Side-chain changes in a minibinder for S-adenosylmethionine decarboxylase proenzyme

The target was S-adenosylmethionine decarboxylase proenzyme from a Dehalococcoidia bacterium.

Target sequence: MPKELSLHLLIDGSFGDINKMYDQDALANFLREYPSTLGMNIIHGPVVLPYSAPNPLDSGISGFVVIAESHISVHTFPERNYINIDIFSCRSFDSDKAISDIKAFFSLQTIKSWLVERGLEYLDQNPDGPSNTNQLDAAVNTN

Starting binder sequence: SPARRRVDRLQDARDRVIRALVDALESGESSPEEIQELVRELRLLAISLRAAVAAYAEERARRRRRRRRRQ

Here is the predicted structure of the unmutated complex.
């Protein structure tokens, strides 16, 4: 795989620890401490902000950190018991570890994830070579 | 592919909102209401982006199944 390939991991989590989904400090600590375990260095943040929606089902907390041309974001919807996590990196990272760590941190009972290679390789369309593993696309839905 | 271009557009839009939010917080000149509007946009873009990535991943999986059948 070319070293310039970007990885984009998205996680849908449900039925987790609702207290953490309301806990701005827990989310800030997660965003501050976790990126280094994936080899990422923060250049800005964490930013963690509450959001009060007219429909309470859409309320929650949003947070992110900026990592050189990359970021990690978390959006919680406690009234739906739902969390959305997005990890985009211009470098490879251990996505299986990230899925496991996030599932454990938020105590998620249902988790779905998508891992997509992004960048110049998408313009070339994954060639018929076996080195472009279907596993990156095939890691769809881990529930 | 159209699915891939949608992912790219939504990613770009999300990145612009992140930059706007960082700028607004650093300047201290934005009202709480303006900050909440940016947070609302970011949350909506996050949901749209997840749906777009899911659709793109499904498209790639279907394309790989068709290529295997043609071999």
């Amino acid at each position: 795989m070319p070293k310039e390939l970007s990885l984009h991991l998205l996680i849908d989590g449900s039925f987790g620890d609702i207290n953490k989904m309301y806990d701005q400090d827990a989310l800030a600590n997660f965003l501050r401490e976790y990126p280094s375990t994936l080899g990422m260095n923060i250049i800005h943040g964490p930013v963690v902000l509450p959001y009060s929606a007219p429909n309470p089902l859409d309320s929650g907390i949003s947070g992110f950190v900026v990592i050189a041309e990359s970021h990690i974001s978390v959006h919680t919807f406690p009234e739906r018991n739902y969390i959305n996590i997005d990890i985009f990196s211009c470098r490879s990272f251990d996505s299986d570890k990230a899925i496991s760590d996030i599932k454990a941190f938020f105590s998620l009972q249902t988790i779905k994830s998508w891992l997509v290679e992004r960048g110049l390789e998408y313009l070339d369309q994954n060639p018929d070579g076996p080195s472009n593993t279907n596993q990156l696309d095939a890691a769809v839905n881990t529930n | 592919s159209p699915a891939r271009r949608r992912v790219d557009r939504l990613q770009d839009a999300r990145d612009r909102v992140i930059r706007a939010l960082v700028d607004a917080l650093e300047s201290g000149e934005s009202s709480p209401e303006e900050i909440q509007e940016l947070v609302r946009e970011l949350r909506l873009l996050a949901i749209s982006l997840r749906a777009a990535v899911a659709a793109y991943a499904e498209e790639r999986a279907r394309r790989r199944r068709r290529r295997r059948r043609r071999q």

All structures and outcomes described here were computed, and none was tested by experiment.

The first mutant carried R50M and Y56F in the binder's second helix, and computed binding stayed level with the starting design, which remained the reference. Arg50 had formed a salt bridge with target Asp12 and lain against Leu10 and Trp114. Methionine gave up the bridge and Leu10 but still touched Asp12 and Trp114, while Phe56 only grazed target Val116, where tyrosine had rested. The bridge therefore seemed dispensable.

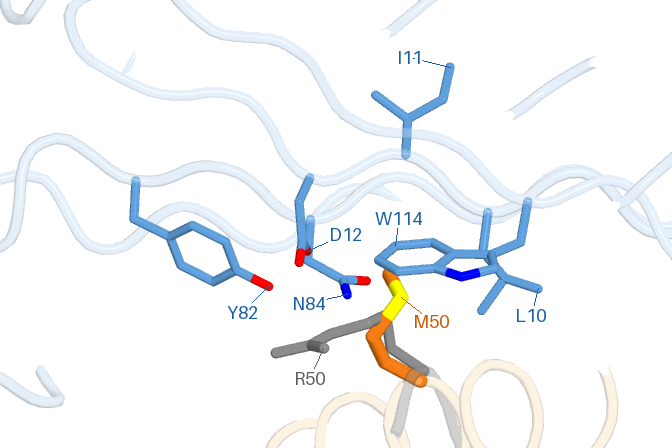
R50M near target Leu10, Asp12 and Trp114, with the old side chain gray, the new one orange and target residues blue. Dashes in these pictures mark polar contacts in a single prediction; the text counts only contacts that most of the models share.

L49F with R50W was predicted to be tolerated. Phe49 kept leucine's contact with target His8 and added Leu10. Trp50 lost the salt bridge but spread across the target's Leu10, Ile11, Asp12, Lys112 and Trp114. These strands had room for aromatic rings, though the extra coverage brought no net gain.

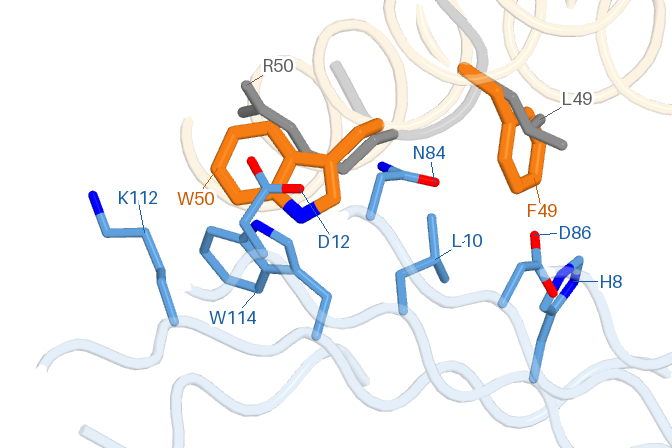
L49F and R50W beside target His8, Leu10, Asp12 and Trp114.

Pairing R40Q with R50M left computed binding about where it was. Gln40, in the second helix, lay against target Tyr51 as arginine had, and added a hydrogen bond to it. Met50 covered target Leu10, Ile11, Asp12 and Trp114, suggesting again that a long nonpolar chain could stand in for arginine.

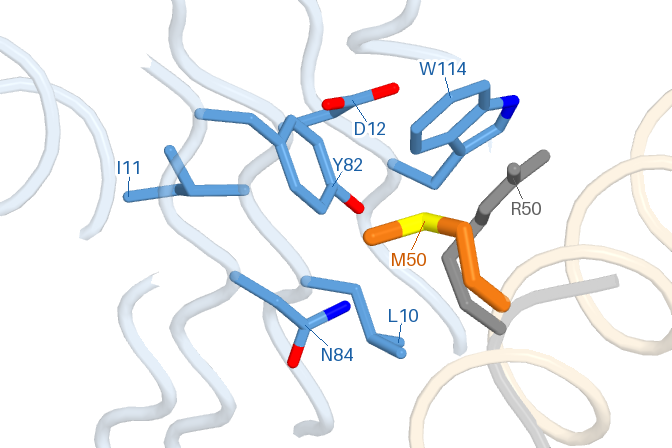
R50M among target Leu10, Ile11, Asp12 and Trp114.

The mutant with L25F and R64Q was predicted to bind about as tightly as the reference. In the first helix, Phe25 retained leucine's contact with target Val47 and reached target Leu49. Late in the second helix, neutral Gln64 lost arginine's salt bridge to target Asp137 and found no lasting partner. Either both effects were small or they cancelled.

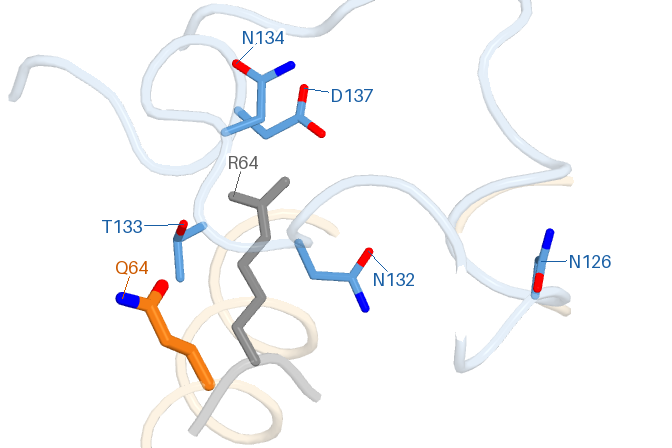
R64Q near target Thr133, Asn134 and Asp137.

R40W and A54Y made no clear difference to computed binding. Trp40 met target Tyr51 and Tyr54 met target Trp114, the same partners as before. Both positions accepted a large ring without engaging any new target residue.

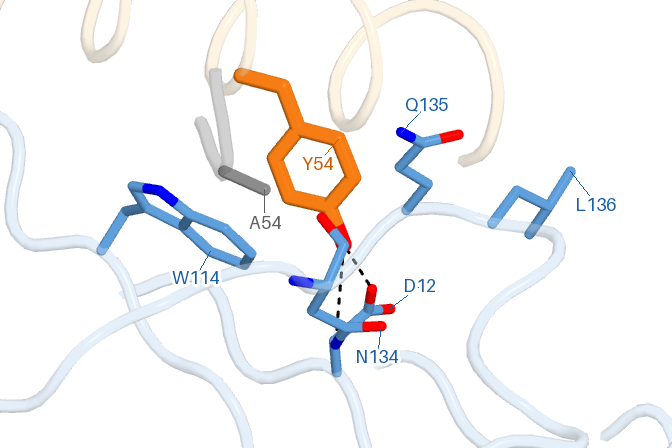
A54Y beside target Trp114 and Leu136.

Next came Q11F with R64K, a pair predicted to be tolerated. Phe11, in the first helix, kept glutamine's contacts with target His8 and Arg118 and added Leu10. Lys64, although still positive, lost the bridge to target Asp137 and merely brushed Thr133. This was further evidence that the outlying bridge mattered little.

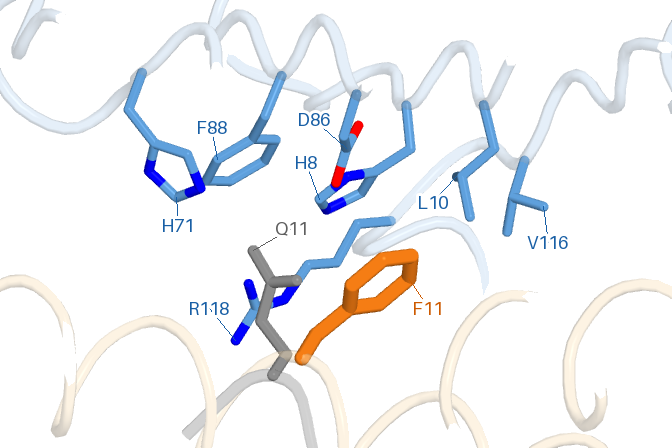
Q11F among target His8, Leu10 and Arg118.

With Q36M and R50K, computed binding held steady. Gln36, in the second helix, had hydrogen-bonded to the backbone of target Pro50 and Ser52, which methionine's side chain could not do. Lys50 preserved the salt bridge to target Asp12 and the contact with Trp114, but left Leu10. The Gln36 bonds were apparently not essential.

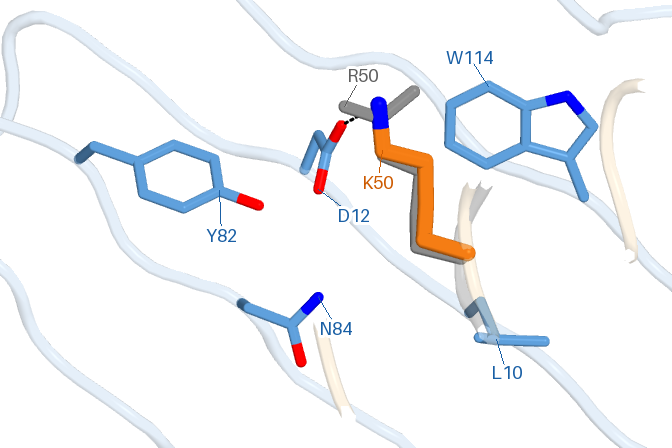
R50K near target Leu10, Asp12 and Trp114.

R40Y combined with L42M was predicted to be neutral. Tyr40 took over arginine's contact with target Tyr51. Met42, in the second helix, sat against target Phe64 and His75 just as leucine had, so one flexible nonpolar chain had replaced another with the same partners.

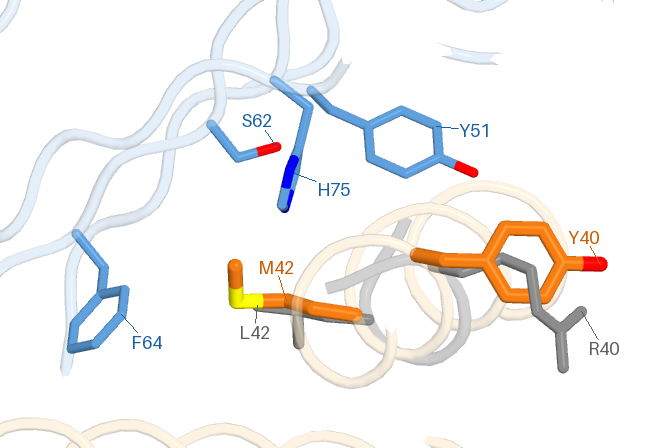
R40Y and L42M with target Tyr51, Phe64 and His75.

A54L and Y56F likewise left predicted affinity essentially unchanged. Leu54 stayed on target Trp114, and Phe56 touched target Val116 and Ala138, while the binder's Arg50 came away from Trp114. Added nonpolar bulk at position 54 had again brought no evident benefit.

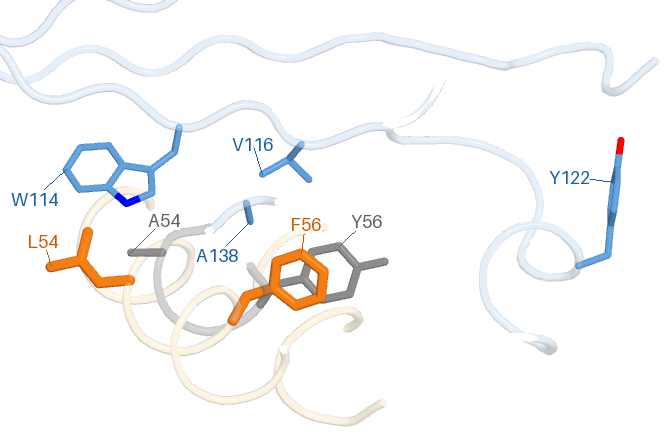
A54L and Y56F near target Trp114, Val116 and Ala138.

When L21A was combined with L49P, computed binding went down. Leu21, in the first helix, had rested on target Leu49 and Phe64, but alanine reached only Phe64. The binder's Pro49 lost the contact with target His8 and scarcely met Leu10. Proline lacks a backbone amide hydrogen and may have strained the second helix, while alanine probably thinned the hydrophobic packing. Their shares could not be separated, and the mutant was set aside.

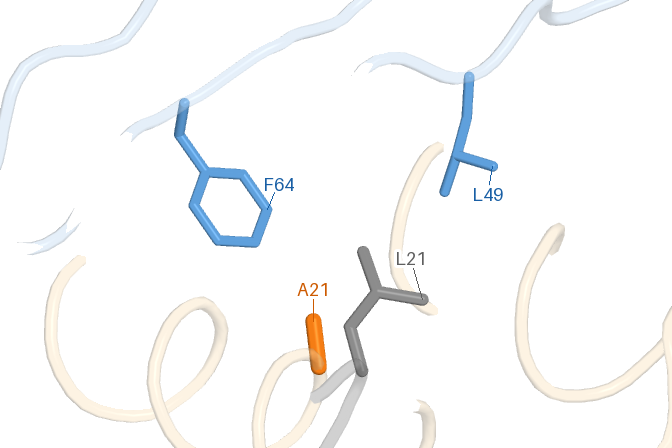
L21A facing target Leu49 and Phe64.

The mutant carrying I18L and L21Y was predicted to match the reference. Leu18, in the first helix, kept isoleucine's partners, target Phe64 and His71. Tyr21 held both of leucine's partners and extended to target Val47, although the binder's Val22 left Phe64. The hydrophobic patch thus accommodated a larger residue at position 21.

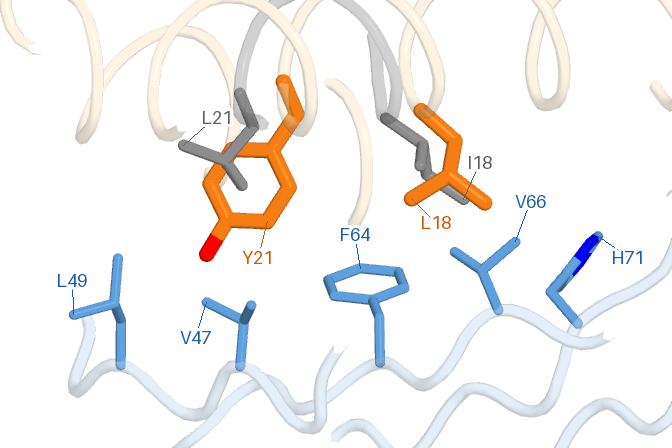
I18L and L21Y against target Val47, Leu49, Phe64 and His71.

With L42F and R60L, computed binding went up. Phe42 retained leucine's contacts with target Phe64 and His75 and also reached Ser62 and Ser73. Farther along the helix, Leu60 surrendered arginine's salt bridge to target Asp137 and only skimmed Thr133. A broad, flat ring plausibly covered the target's strands better than leucine or methionine had, although neither change was tested alone. This mutant became the reference.

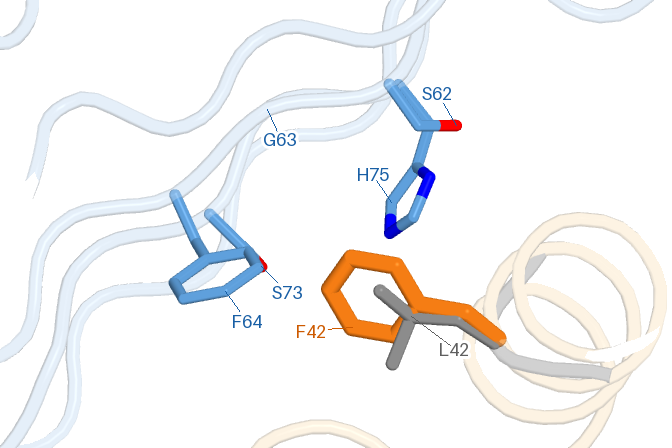
L42F among target Ser62, Phe64, Ser73 and His75.

Adding A46S and E58A, both in the second helix, gave a mutant predicted to bind more tightly still. Ala46 had simply touched target His75, whereas serine's small hydroxyl formed a hydrogen bond with it. Position 58 had no persistent target contact before or after, though alanine generally favors helices.

The binder also shifted on the target. Its Arg14 gained a hydrogen bond to target Ser73 and its Arg50 one to the backbone of target Ile11, while Phe42 left Ser62. The gain may have come from this reseating as much as from the serine bond. Both changes were carried into the new reference.

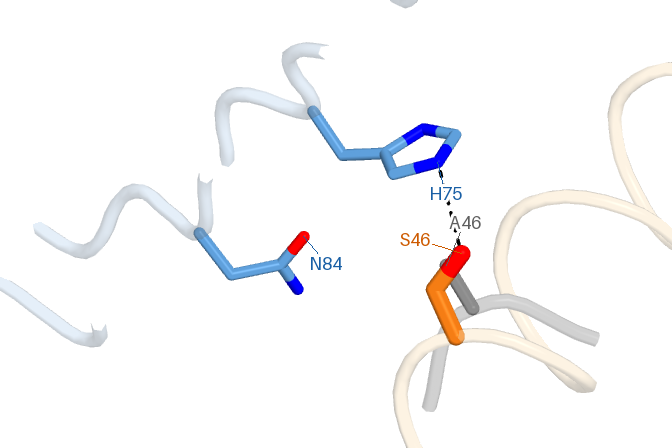
A46S beside target His75 and Asn84.

On this background, the first-helix changes R14Q and V22I were predicted to be tolerated but offered no advantage. Arg14 had hydrogen-bonded to target His71 and Ser73 and formed a salt bridge with Asp86. Glutamine bonded to His71 and Asp86, suggesting that a neutral polar group could serve. Ile22 kept valine's contacts with target His44 and Phe64. Meanwhile the binder's Ser46 switched its bond from target His75 to Asn84.

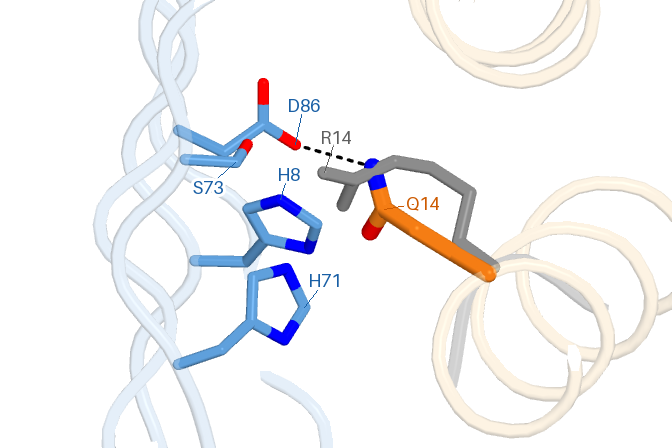
R14Q among target His71, Ser73 and Asp86.

D12I with Y56H did not noticeably move computed binding. The binder's Asp12, in the first helix, had paired with target Arg118, and isoleucine made no stable contact. Tyr56, by now resting on target Ala139, gave way to a histidine that just brushed Leu123. Neither lost interaction appeared important.

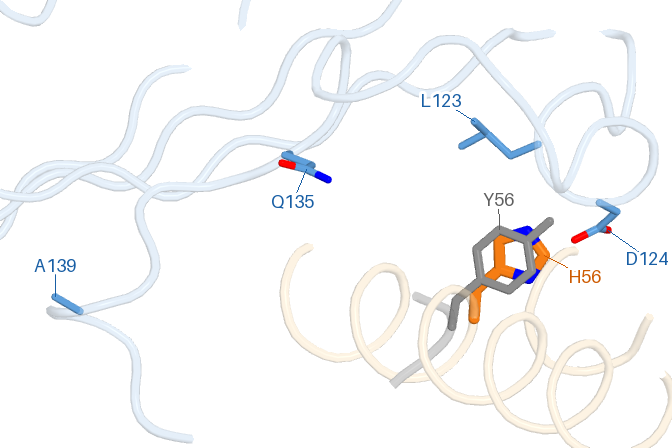
Y56H near target Leu123 and Ala139.

R40V together with V53R was predicted to be severely damaging. Val40 still touched target Tyr51. Val53, in the second helix, had nestled against target Leu10, Trp114 and Val116, but arginine kept only Leu10, and the binder moved on the target. Since position 40 had accepted varied residues, the likelier cause was a long, charged side chain in a hydrophobic site. Valine's poor helix propensity at position 40 may also have contributed. The reference was retained.

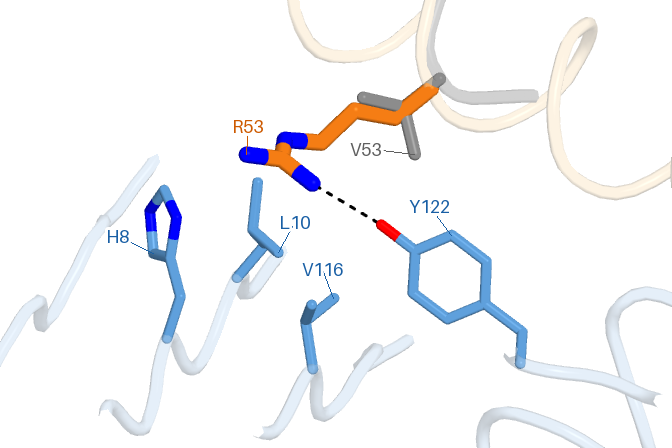
V53R near target Leu10 and Val116, with the old binder laid onto the new pose.

The mutant with I18L and I35V was predicted to bind more weakly. Leu18 still met target Phe64 and His71, and Val35, in the second helix, was as marginal to target Leu49 as isoleucine had been. These contacts did not explain the decline. Elsewhere, the Arg14 bond to target Ser73 and the Arg50 bond to target Ile11 disappeared, hinting at a subtle change in fit. I18L had been tolerated earlier, but in a different sequence, so neither change could be singled out.

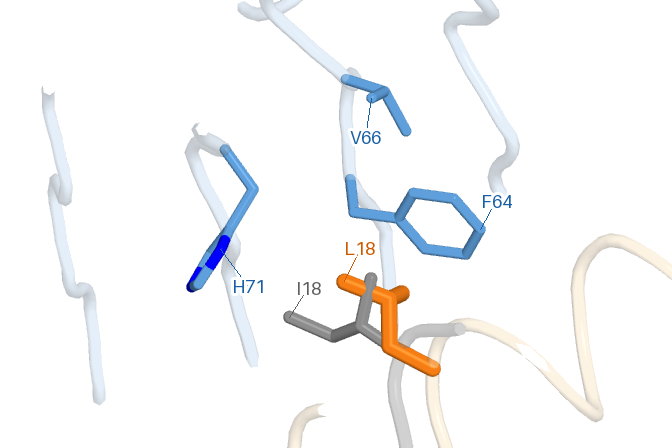
I18L beside target Phe64, Val66 and His71.

The best design overall carried L42F, A46S, E58A and R60L. It was predicted to bind more tightly than the starting design, and its interface was modelled with confidence.

Final binder sequence: SPARRRVDRLQDARDRVIRALVDALESGESSPEEIQELVREFRLLSISLRAAVAAYAAELARRRRRRRRRQ

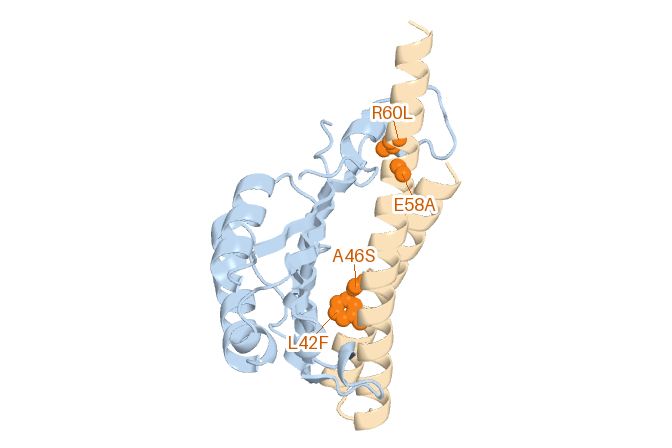
The final complex, with the target pale blue, the binder pale orange and side chains that differ from the start shown as orange spheres.

Overall, the predictions favored close nonpolar packing across the target's strands. Binder positions 18, 21, 22 and 25 covered the region around target Val47 and Phe64, and compact Val53 suited the patch of Leu10, Trp114 and Val116. Near target His75, the preferred design had an aromatic ring at position 42 and a small hydroxyl at 46, each introduced alongside another change.

Polar contacts complemented this packing. Position 14 was served by arginine or glutamine bonding to target His71 and Asp86. Arg43 lay against target Tyr51, His75 and Phe77 and bonded to the nearby backbone, which suggested an anchor, although it was never varied. Positions 40, 50, 54 and 56 accepted varied side chains in the backgrounds tested, and the salt bridges from positions 12, 60 and 64 appeared expendable. With the caution that the changes came in pairs, the predictions argued against a bulky charge at 53, proline at 49 with a shortened side chain at 21, and the seemingly conservative combination of Leu18 and Val35.